The target was holo-[acyl-carrier-protein] synthase from Gammaproteobacteria.

Target sequence: MIVGTGIDLVQISRIEQVYEKRGERFASHVLHAAEFAEYEKSLYKGRLLAKRFAVKEAATKALGTGQARRVLLRHFYIQHDEHGKPLLMADGEADRLCKELGINSMHVSIADENEYAIASVILERSP

Starting nanobody, numbered sequentially along its chain: DVQLQASGGGSVQAGGSLRLSCVASQNSVENYIMGWYRQVPGSQRERVALILYSVAVYAGSVEGRFTISRDNAKNSIYLQMNNLKPEDSAVYYCRAFSDDDYWGQGTQVTVSS

Predicted structure:
């Protein structure tokens, strides 16, 4: 059963401008500790952050704004399976809320173009 | 504001162990990324370990030998350093960061052959 859906569209240049101004302080707002090794290696840190921002905003919307008041972007993190498919993971308050709602599957799709990143999240409770 | 106090450094022979502590005061750091960095004179600080909630990550050079842990009731993190090597000698700094970024004063670790 689908518990929630969310979508977010992010202008990459806006995120790049914030990153130029604030640097790693902005990165720590968006990223979980598990994502820092990938971030440190990236040649396109602003684009990486824009994609992660879009995913985590979409995930928060999928949880619902009233339920997700304490959920922070860094409560989520992305891992990849052996084929490179992104897997959405939750920690902290996001994980607690997912367990409370019986969410046991999270699906994410991410696309980007020169100007924009878009992410879609579907949250499921499967028997 | 957050103030960080690191302690537990010292001198030890290779193969030995040390435990570093970092205590935060003035505000809770429960929602901060916490971690340990180290610096040898003339080099940039390098990440040793980070922790956020239930997930910890390590630099490849210390994985399997070092363990970061967190005690939110004491507003503290720890670094258990086992099987120490001379190349682990450095000043170790704790860090708490989120929207804000705080560093502790370092604690010296010296590992002799």
């Amino acid at each position: 059963m689908i518990v929630g859906t969310g979508i977010d569209l992010v202008q990459i240049s806006r995120i790049e401008q914030v990153y130029e101004k604030r640097g790693e302080r902005f990165a720590s707002h968006v990223l979980h500790a598990a994502e820092f090794a990938e971030y440190e290696k990236s040649l396109y840190k602003g684009r990486l952050l824009a994609k992660r921002f879009a995913v985590k905003e979409a995930a928060t919307k999928a949880l619902g704004t009233g339920q997700a008041r304490r959920v922070l972007l860094r409560h989520f993190y992305i891992q990849h399976d052996e084929h490179g498919k992104p897997l959405l993971m939750a920690d902290g308050e996001a994980d607690r809320l997912c367990k409370e709602l019986g969410i046991n599957s999270m699906h994410v799709s991410i696309a980007d173009e020169n100007e924009y990143a878009i992410a879609s999240v579907i949250l499921e409770r499967s028997p | 504001d957050v103030q960080l106090q690191a302690s537990g450094g010292g001198s030890v022979q290779a193969g030995g162990s040390l435990r570093l502590s970092c205590v935060a005061s003035q505000n809770s750091v429960e929602n901060y990324i916490m971690g340990w960095y180290r610096q040898v004179p003339g080099s940039q600080r390098e990440r040793v370990a980070l922790i956020l909630y239930s997930v910890a990550v390590y630099a490849g050079s210390v994985e399997g030998r070092f363990t970061i842990s967190r005690d939110n009731a004491k507003n503290s993190i720890y670094l258990q350093m086992n099987n120490l090597k001379p190349e682990d000698s450095a000043v170790y700094y704790c860090r708490a960061f989120s929207d804000d970024d705080y560093w502790g004063q370092g604690t010296q670790v010296t590992v002799s052959s």

All structures here were computed, so every effect on binding is a prediction rather than a measurement.

## Mutant 1: Ile33→His

Ile33, in the binder's CDR1, rested against target Ser28 and Phe36. With histidine in its place, predicted affinity decreased relative to the starting design, which served as the reference. The mutant could not be placed reliably on the target, so its contacts were unknown.

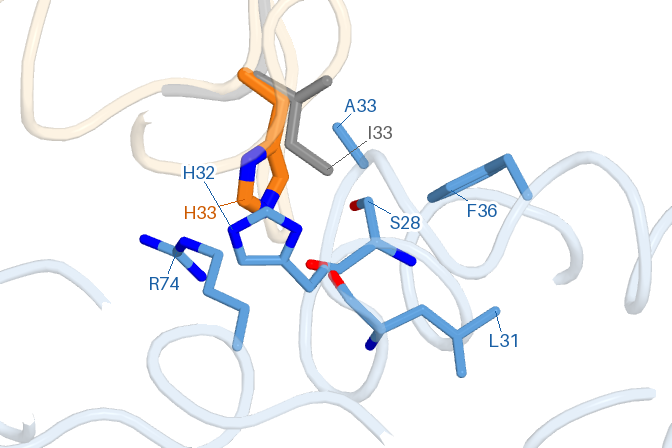
Ile33→His laid onto the reference pose near Ser28 and Phe36, with the old side chain gray, the new one orange and target residues blue. The close-ups each come from a single predicted structure, whose polar contacts are dashed; a bond that most other predictions lack is treated as absent in the text.

## Mutant 2: Ser98→Leu

In CDR3, Ser98 made a backbone hydrogen bond to target Ser28. The leucine mutant was inferior by the score. No dependable pose emerged to show whether that bond survived the larger side chain.

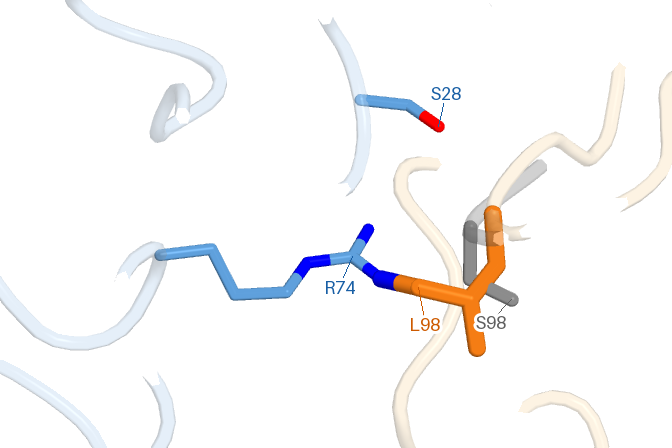
Ser98→Leu beside target Ser28 and Arg74.

## Mutant 3: Val55→Asn

Val55 of CDR2 lay against target His32 and Tyr77. The modelled interaction got weaker with asparagine. The pose was uncertain, but a polar amide may have been a poor substitute for a small hydrophobic group next to these rings.

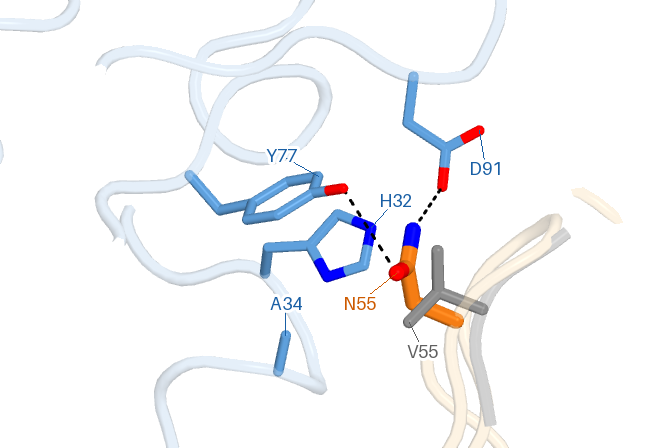
Val55→Asn with target His32, Ala34, Tyr77 and Asp91.

## Mutant 4: Ser98→Gln

This swap put a longer polar side chain at Ser98, the site of the backbone hydrogen bond to target Ser28. Predicted affinity decreased. The model offered no trustworthy arrangement from which to read a cause.

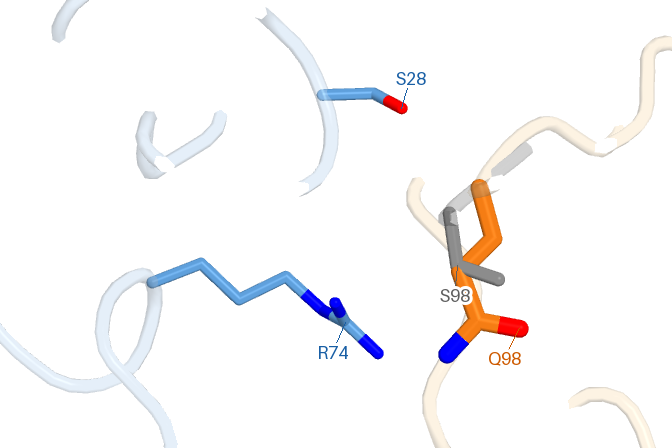
Ser98→Gln near target Ser28 and Arg74.

## Mutant 5: Leu50→Trp + Arg95→His

Leu50 in CDR2 touched target Phe36, while Arg95 in CDR3 formed a salt bridge with target Glu24. The double mutant was inferior by the score and had no settled pose. Tryptophan may have crowded the interface, or histidine may have given up the charge pairing, but the effects could not be separated.

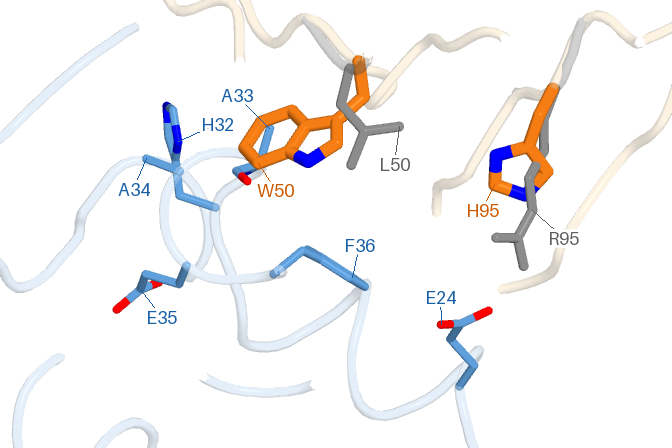
Leu50→Trp + Arg95→His laid onto the reference pose near target Glu24 and Phe36.

## Mutant 6: Ser54→Asp

Ser54, in CDR2, was hydrogen-bonded to target Asp91. Swapping it for aspartate made the modelled interaction weaker. Although the new contacts could not be established, repulsion between neighbouring carboxylates was a plausible cause.

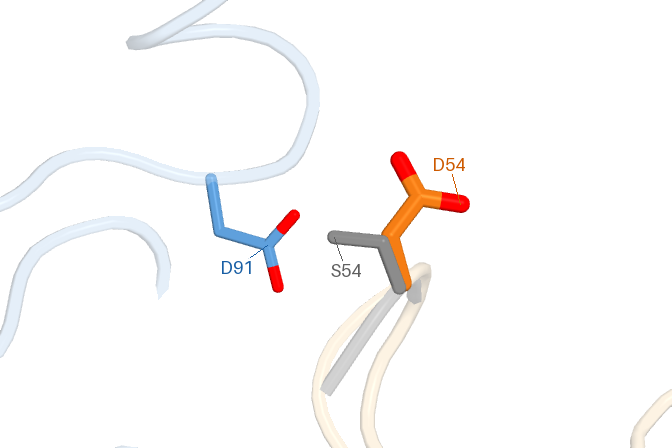
Ser54→Asp next to target Asp91.

## Mutant 7: Ile33→His + Tyr53→Phe

Ile33 contacted target Ser28 and Phe36. Tyr53, in CDR2, hydrogen-bonded to target His75 and lay against His75, Asp91 and Gly92. Predicted affinity decreased when both were swapped, and no reliable pose was found. Removing the tyrosine hydroxyl evidently did not rescue the histidine swap.

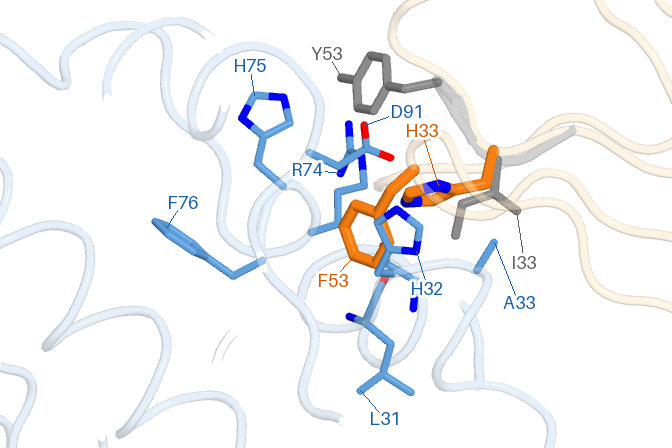
Ile33→His + Tyr53→Phe laid onto the reference pose, with target Ser28, His75 and Asp91.

## Mutant 8: Ser98→Asp

Aspartate brought a negative charge to the place where Ser98 made its backbone hydrogen bond with target Ser28. The result was inferior by the score, with a placement too uncertain to explain why. The starting design remained the reference.

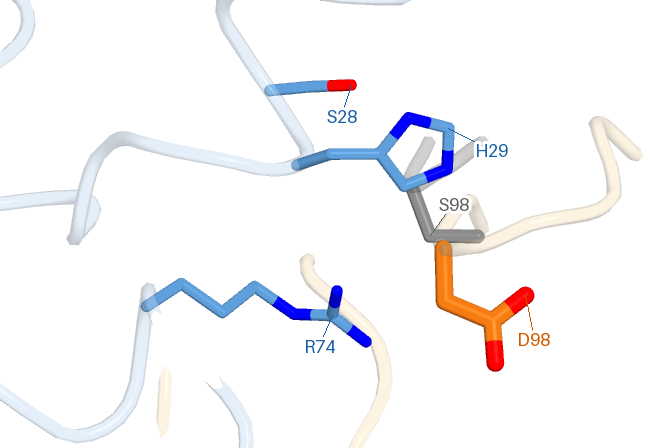
Ser98→Asp among target Ser28, His29 and Arg74.

## Mutant 9: Leu52→Asp + Tyr53→Phe

In CDR2, Leu52 leaned on target His32 and Arg74, while Tyr53 hydrogen-bonded to His75 and touched His75, Asp91 and Gly92. With both swapped, predicted affinity increased greatly.

Asp52 lay against target His32 and Ala33, hydrogen-bonded to the Ala33 backbone and formed a salt bridge with Arg74. Phe53 lost the hydrogen bond but kept the tyrosine's other contacts and added Arg74. Nearby, binder Leu50 and Val57 reached target Ala33, and Ser54 gained a backbone hydrogen bond to Asp91.

Target Ala33 sat at the start of a helix, where exposed backbone NH groups often welcome a carboxylate. That suggested a role for Asp52, though this mutant could not divide the credit. Both swaps were carried into the new reference.

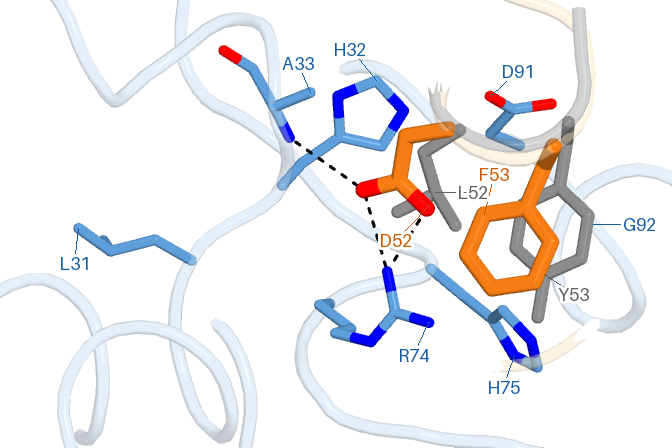
Leu52→Asp + Tyr53→Phe with target His32, Ala33, Arg74, His75 and Asp91.

## Mutant 10: Ile33→His

In the new reference, Ile33 touched only target Phe36. This time, histidine made the modelled interaction much stronger.

His33 hydrogen-bonded to the backbone of target Ser28 and Leu31 and nestled among Ser28, His32, Phe36 and Arg74. Binder Asn31 also reached target Leu72. The gain came despite the loss of the salt bridges from Asp52 to target Arg74 and from Arg95 to target Glu24, along with Phe53's contact with Arg74.

The same swap had been unfavourable in the starting design, so the altered CDR2 probably positioned the binder where the imidazole could satisfy its polar atoms. His33 joined the reference.

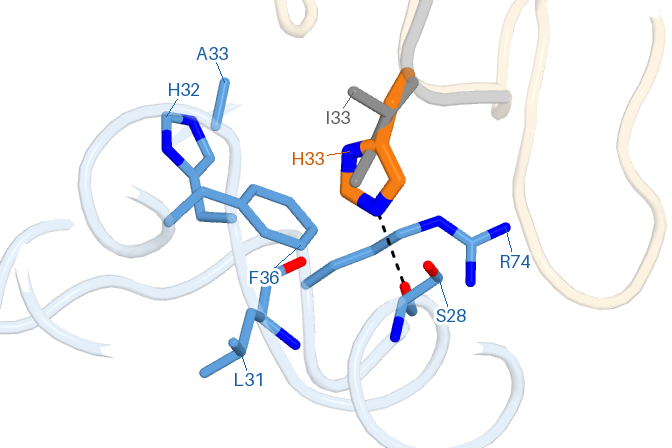
Ile33→His among target Ser28, Leu31, His32, Phe36 and Arg74.

## Mutant 11: His33→Trp

Tryptophan replaced His33, which had bonded to the backbone of target Ser28 and Leu31 and touched the surrounding residues. The mutant was far inferior by the score. Trp33 met target Ala33 and Phe36 but made neither hydrogen bond, and binder Phe97 lost contact with Phe36. A restored salt bridge from Asp52 to target Arg74 and extra Phe53 contacts did not compensate, suggesting that precise polar fit mattered more here than ring size.

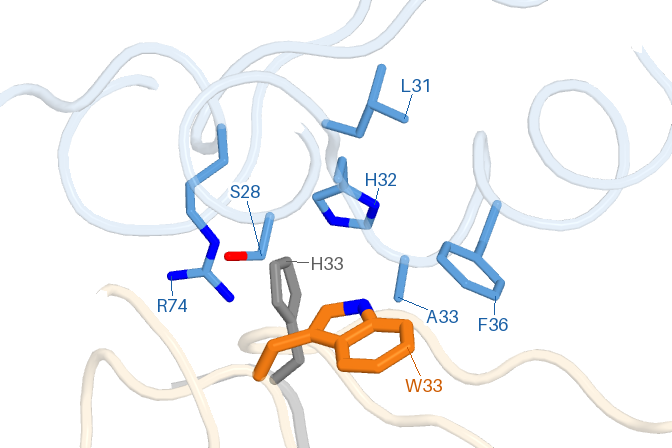
His33→Trp near target Ser28, Leu31, Ala33 and Phe36.

## Mutant 12: Phe97→Val

Phe97 of CDR3 sat against target Ser28 and Phe36. Predicted affinity decreased sharply with valine. The smaller side chain only grazed Ser28 and no longer reached Phe36, so lost aromatic packing was the likely cost.

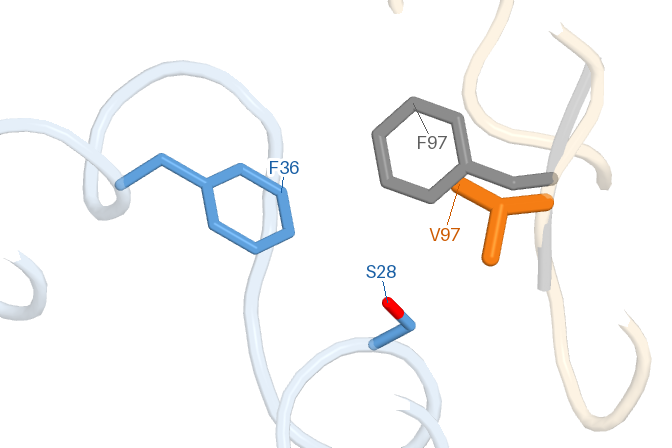
Phe97→Val beside target Ser28 and Phe36.

## Mutant 13: Leu50→Tyr

Leu50 now contacted target Ala33 as well as Phe36. With tyrosine, the modelled interaction got much weaker. Tyr50 kept both partners, and binder Ser98 even regained its backbone hydrogen bond to target Ser28, so the contacts did not explain the drop. A poor fit for large aromatic rings would be consistent with this result and with the earlier mutant carrying Trp50.

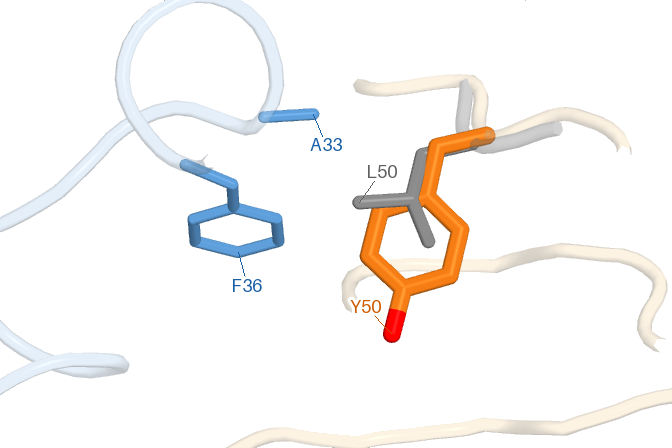
Leu50→Tyr with target Ala33 and Phe36.

## Mutant 14: Ser98→Leu

In the reference, Ser98 only brushed target Arg25, Ser28 and Arg74. Predicted affinity increased with leucine.

Leu98 settled against target Ser28, His29 and Arg74. Binder Phe53 regained Arg74 and Val55 reached target Asp91, while Asn31 lost target Leu72. Leucine probably filled space that serine left loosely occupied in this pose. Since the same swap had set the starting design back, its value apparently depended on the changes adopted in between. Leu98 was carried forward with His33, Asp52 and Phe53.

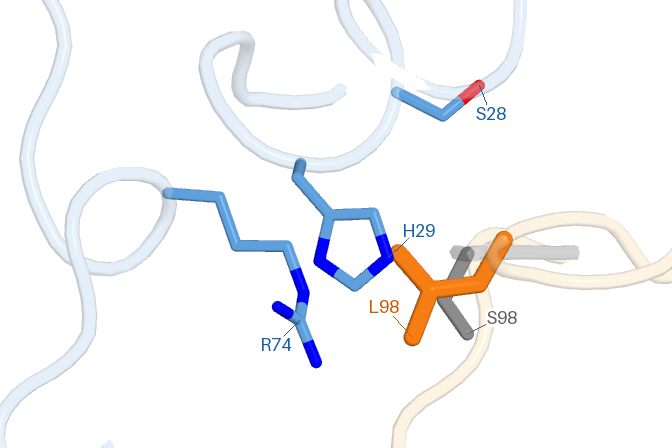
Ser98→Leu among target Ser28, His29 and Arg74.

## Mutant 15: Asn31→Ser + Ser54→Ala

Asn31 in CDR1 made a backbone hydrogen bond to target Arg74, and Ser54 bonded to target Asp91 through both backbone and side chain. Predicted affinity was essentially unchanged by the pair of swaps.

Both backbone bonds survived, as such bonds often can when a side chain changes. The hydroxyl's bond to Asp91 disappeared, but binder Val55 gained a backbone bond to the same residue, which may have offset it. Neither swap was kept.

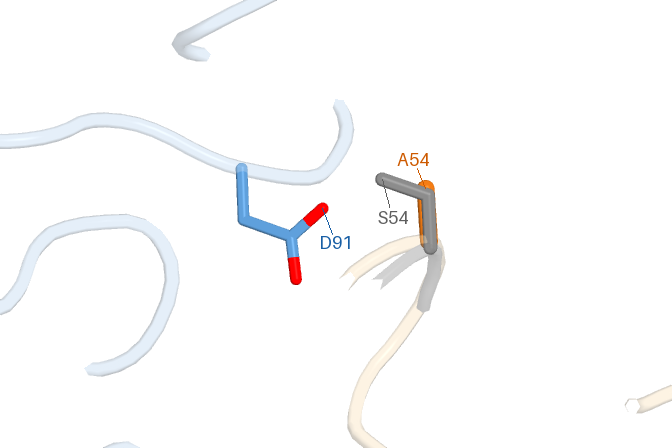
Ser54→Ala next to target Asp91.

## Mutant 16: Asp52→Gln

Asp52 touched target His32 and Ala33 and hydrogen-bonded to the Ala33 backbone. The glutamine mutant proved far inferior by the score.

Gln52 kept those contacts, but others shifted. Binder Asn31 and Phe53 lost their hold on target Arg74, and Val55 lost Asp91. CDR3 gained contacts with target Glu24, Ser28 and His29. The longer side chain may have displaced its neighbours, and a neutral amide may have suited the helix start less well than a negative charge.

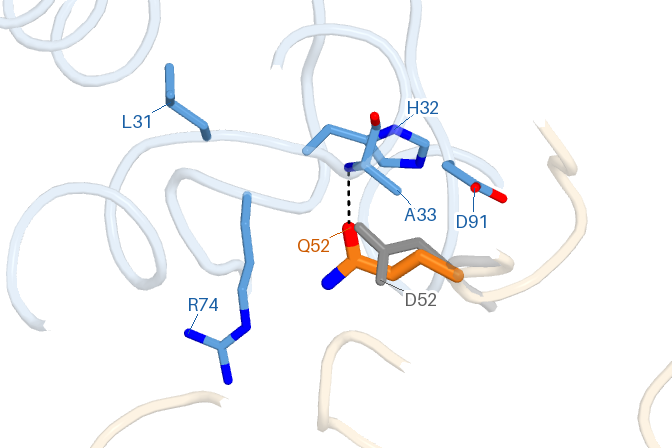
Asp52→Gln with target His32, Ala33, Arg74 and Asp91.

## Mutant 17: Phe97→Ile

Phe97, whose ring rested on target Phe36, was swapped for isoleucine. The modelled interaction became much weaker. Ile97 made only glancing contact with target Ser28 and Phe36, and binder Leu98 lost Arg74, although His33 and Asp52 gained polar bonds to that arginine. As with valine, a branched aliphatic side chain seemed unable to match the ring's reach and flat face.

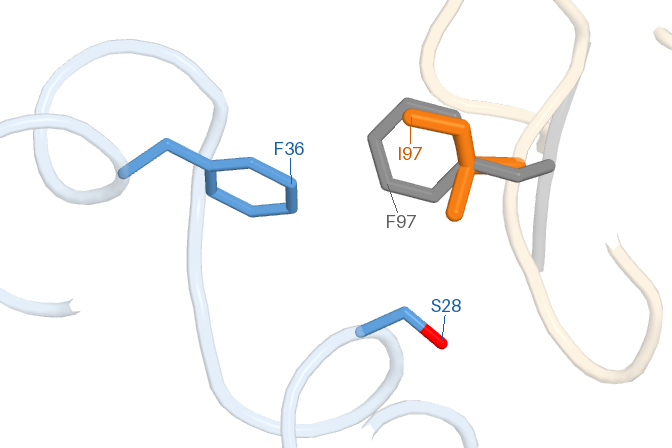
Phe97→Ile beside target Ser28 and Phe36.

## Mutant 18: Asp52→Leu

This swap restored the original leucine where Asp52 touched target His32 and Ala33 and bonded to the Ala33 backbone. Predicted affinity decreased greatly, and no credible pose remained. Leucine is close to aspartate in shape but has neither its charge nor its ability to accept hydrogen bonds. Because Phe53 stayed in place, the reversal showed that Asp52 itself mattered in this reference.

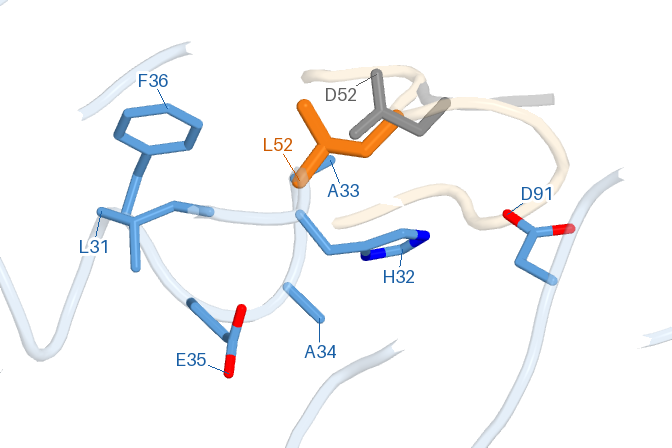
Asp52→Leu laid onto the reference pose near target His32, Ala33 and Ala34.

## The final design and what the target favoured

The best design was mutant 14, carrying Ile33→His + Leu52→Asp + Tyr53→Phe + Ser98→Leu. Its predicted affinity was far above that of the start, and its interface was modelled with confidence.

Final sequence: DVQLQASGGGSVQAGGSLRLSCVASQNSVENYHMGWYRQVPGSQRERVALIDFSVAVYAGSVEGRFTISRDNAKNSIYLQMNNLKPEDSAVYYCRAFLDDDYWGQGTQVTVSS

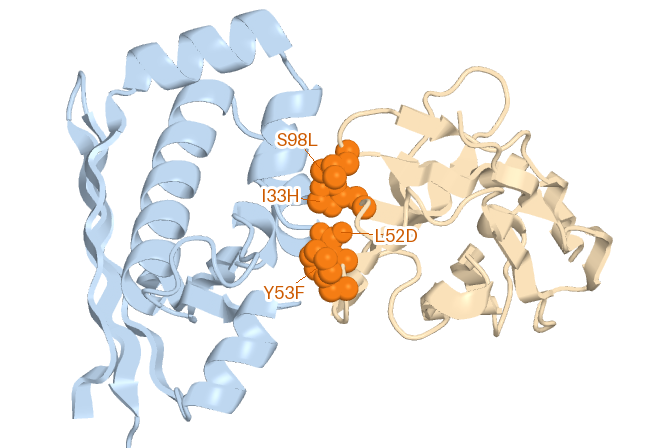
The whole final complex, with the target pale blue, the binder pale orange and the side chains that differ from the start as orange spheres.

The predictions favoured compact polar side chains that bonded to the target's backbone: aspartate at binder position 52, facing Ala33, and histidine at 33, facing Ser28 and Leu31. Around target Phe36, they favoured a phenylalanine ring at 97 and a moderately sized leucine at 50. Leucine at 98 added packing against target Ser28, His29 and Arg74. Both His33 and Leu98 helped only in designs that already carried the altered CDR2.

The rest of the modelled interface relied on an aromatic residue at 53 against target His75, and on small hydrophobic Val55 against His32 and Tyr77. Positions 31 and 54 bonded through their backbones and tolerated smaller side chains when swapped together. Binder Arg47 and Asp99 formed salt bridges with target Glu40 and Arg25, and Val57 touched Ala34, but these positions were not tested.

The predictions argued against bulky aromatics at 33 or 50, valine or isoleucine at 97, glutamine or leucine at 52 and, at least in the starting design, asparagine at 55, glutamine or aspartate at 98, and a negative charge at 54 beside target Asp91.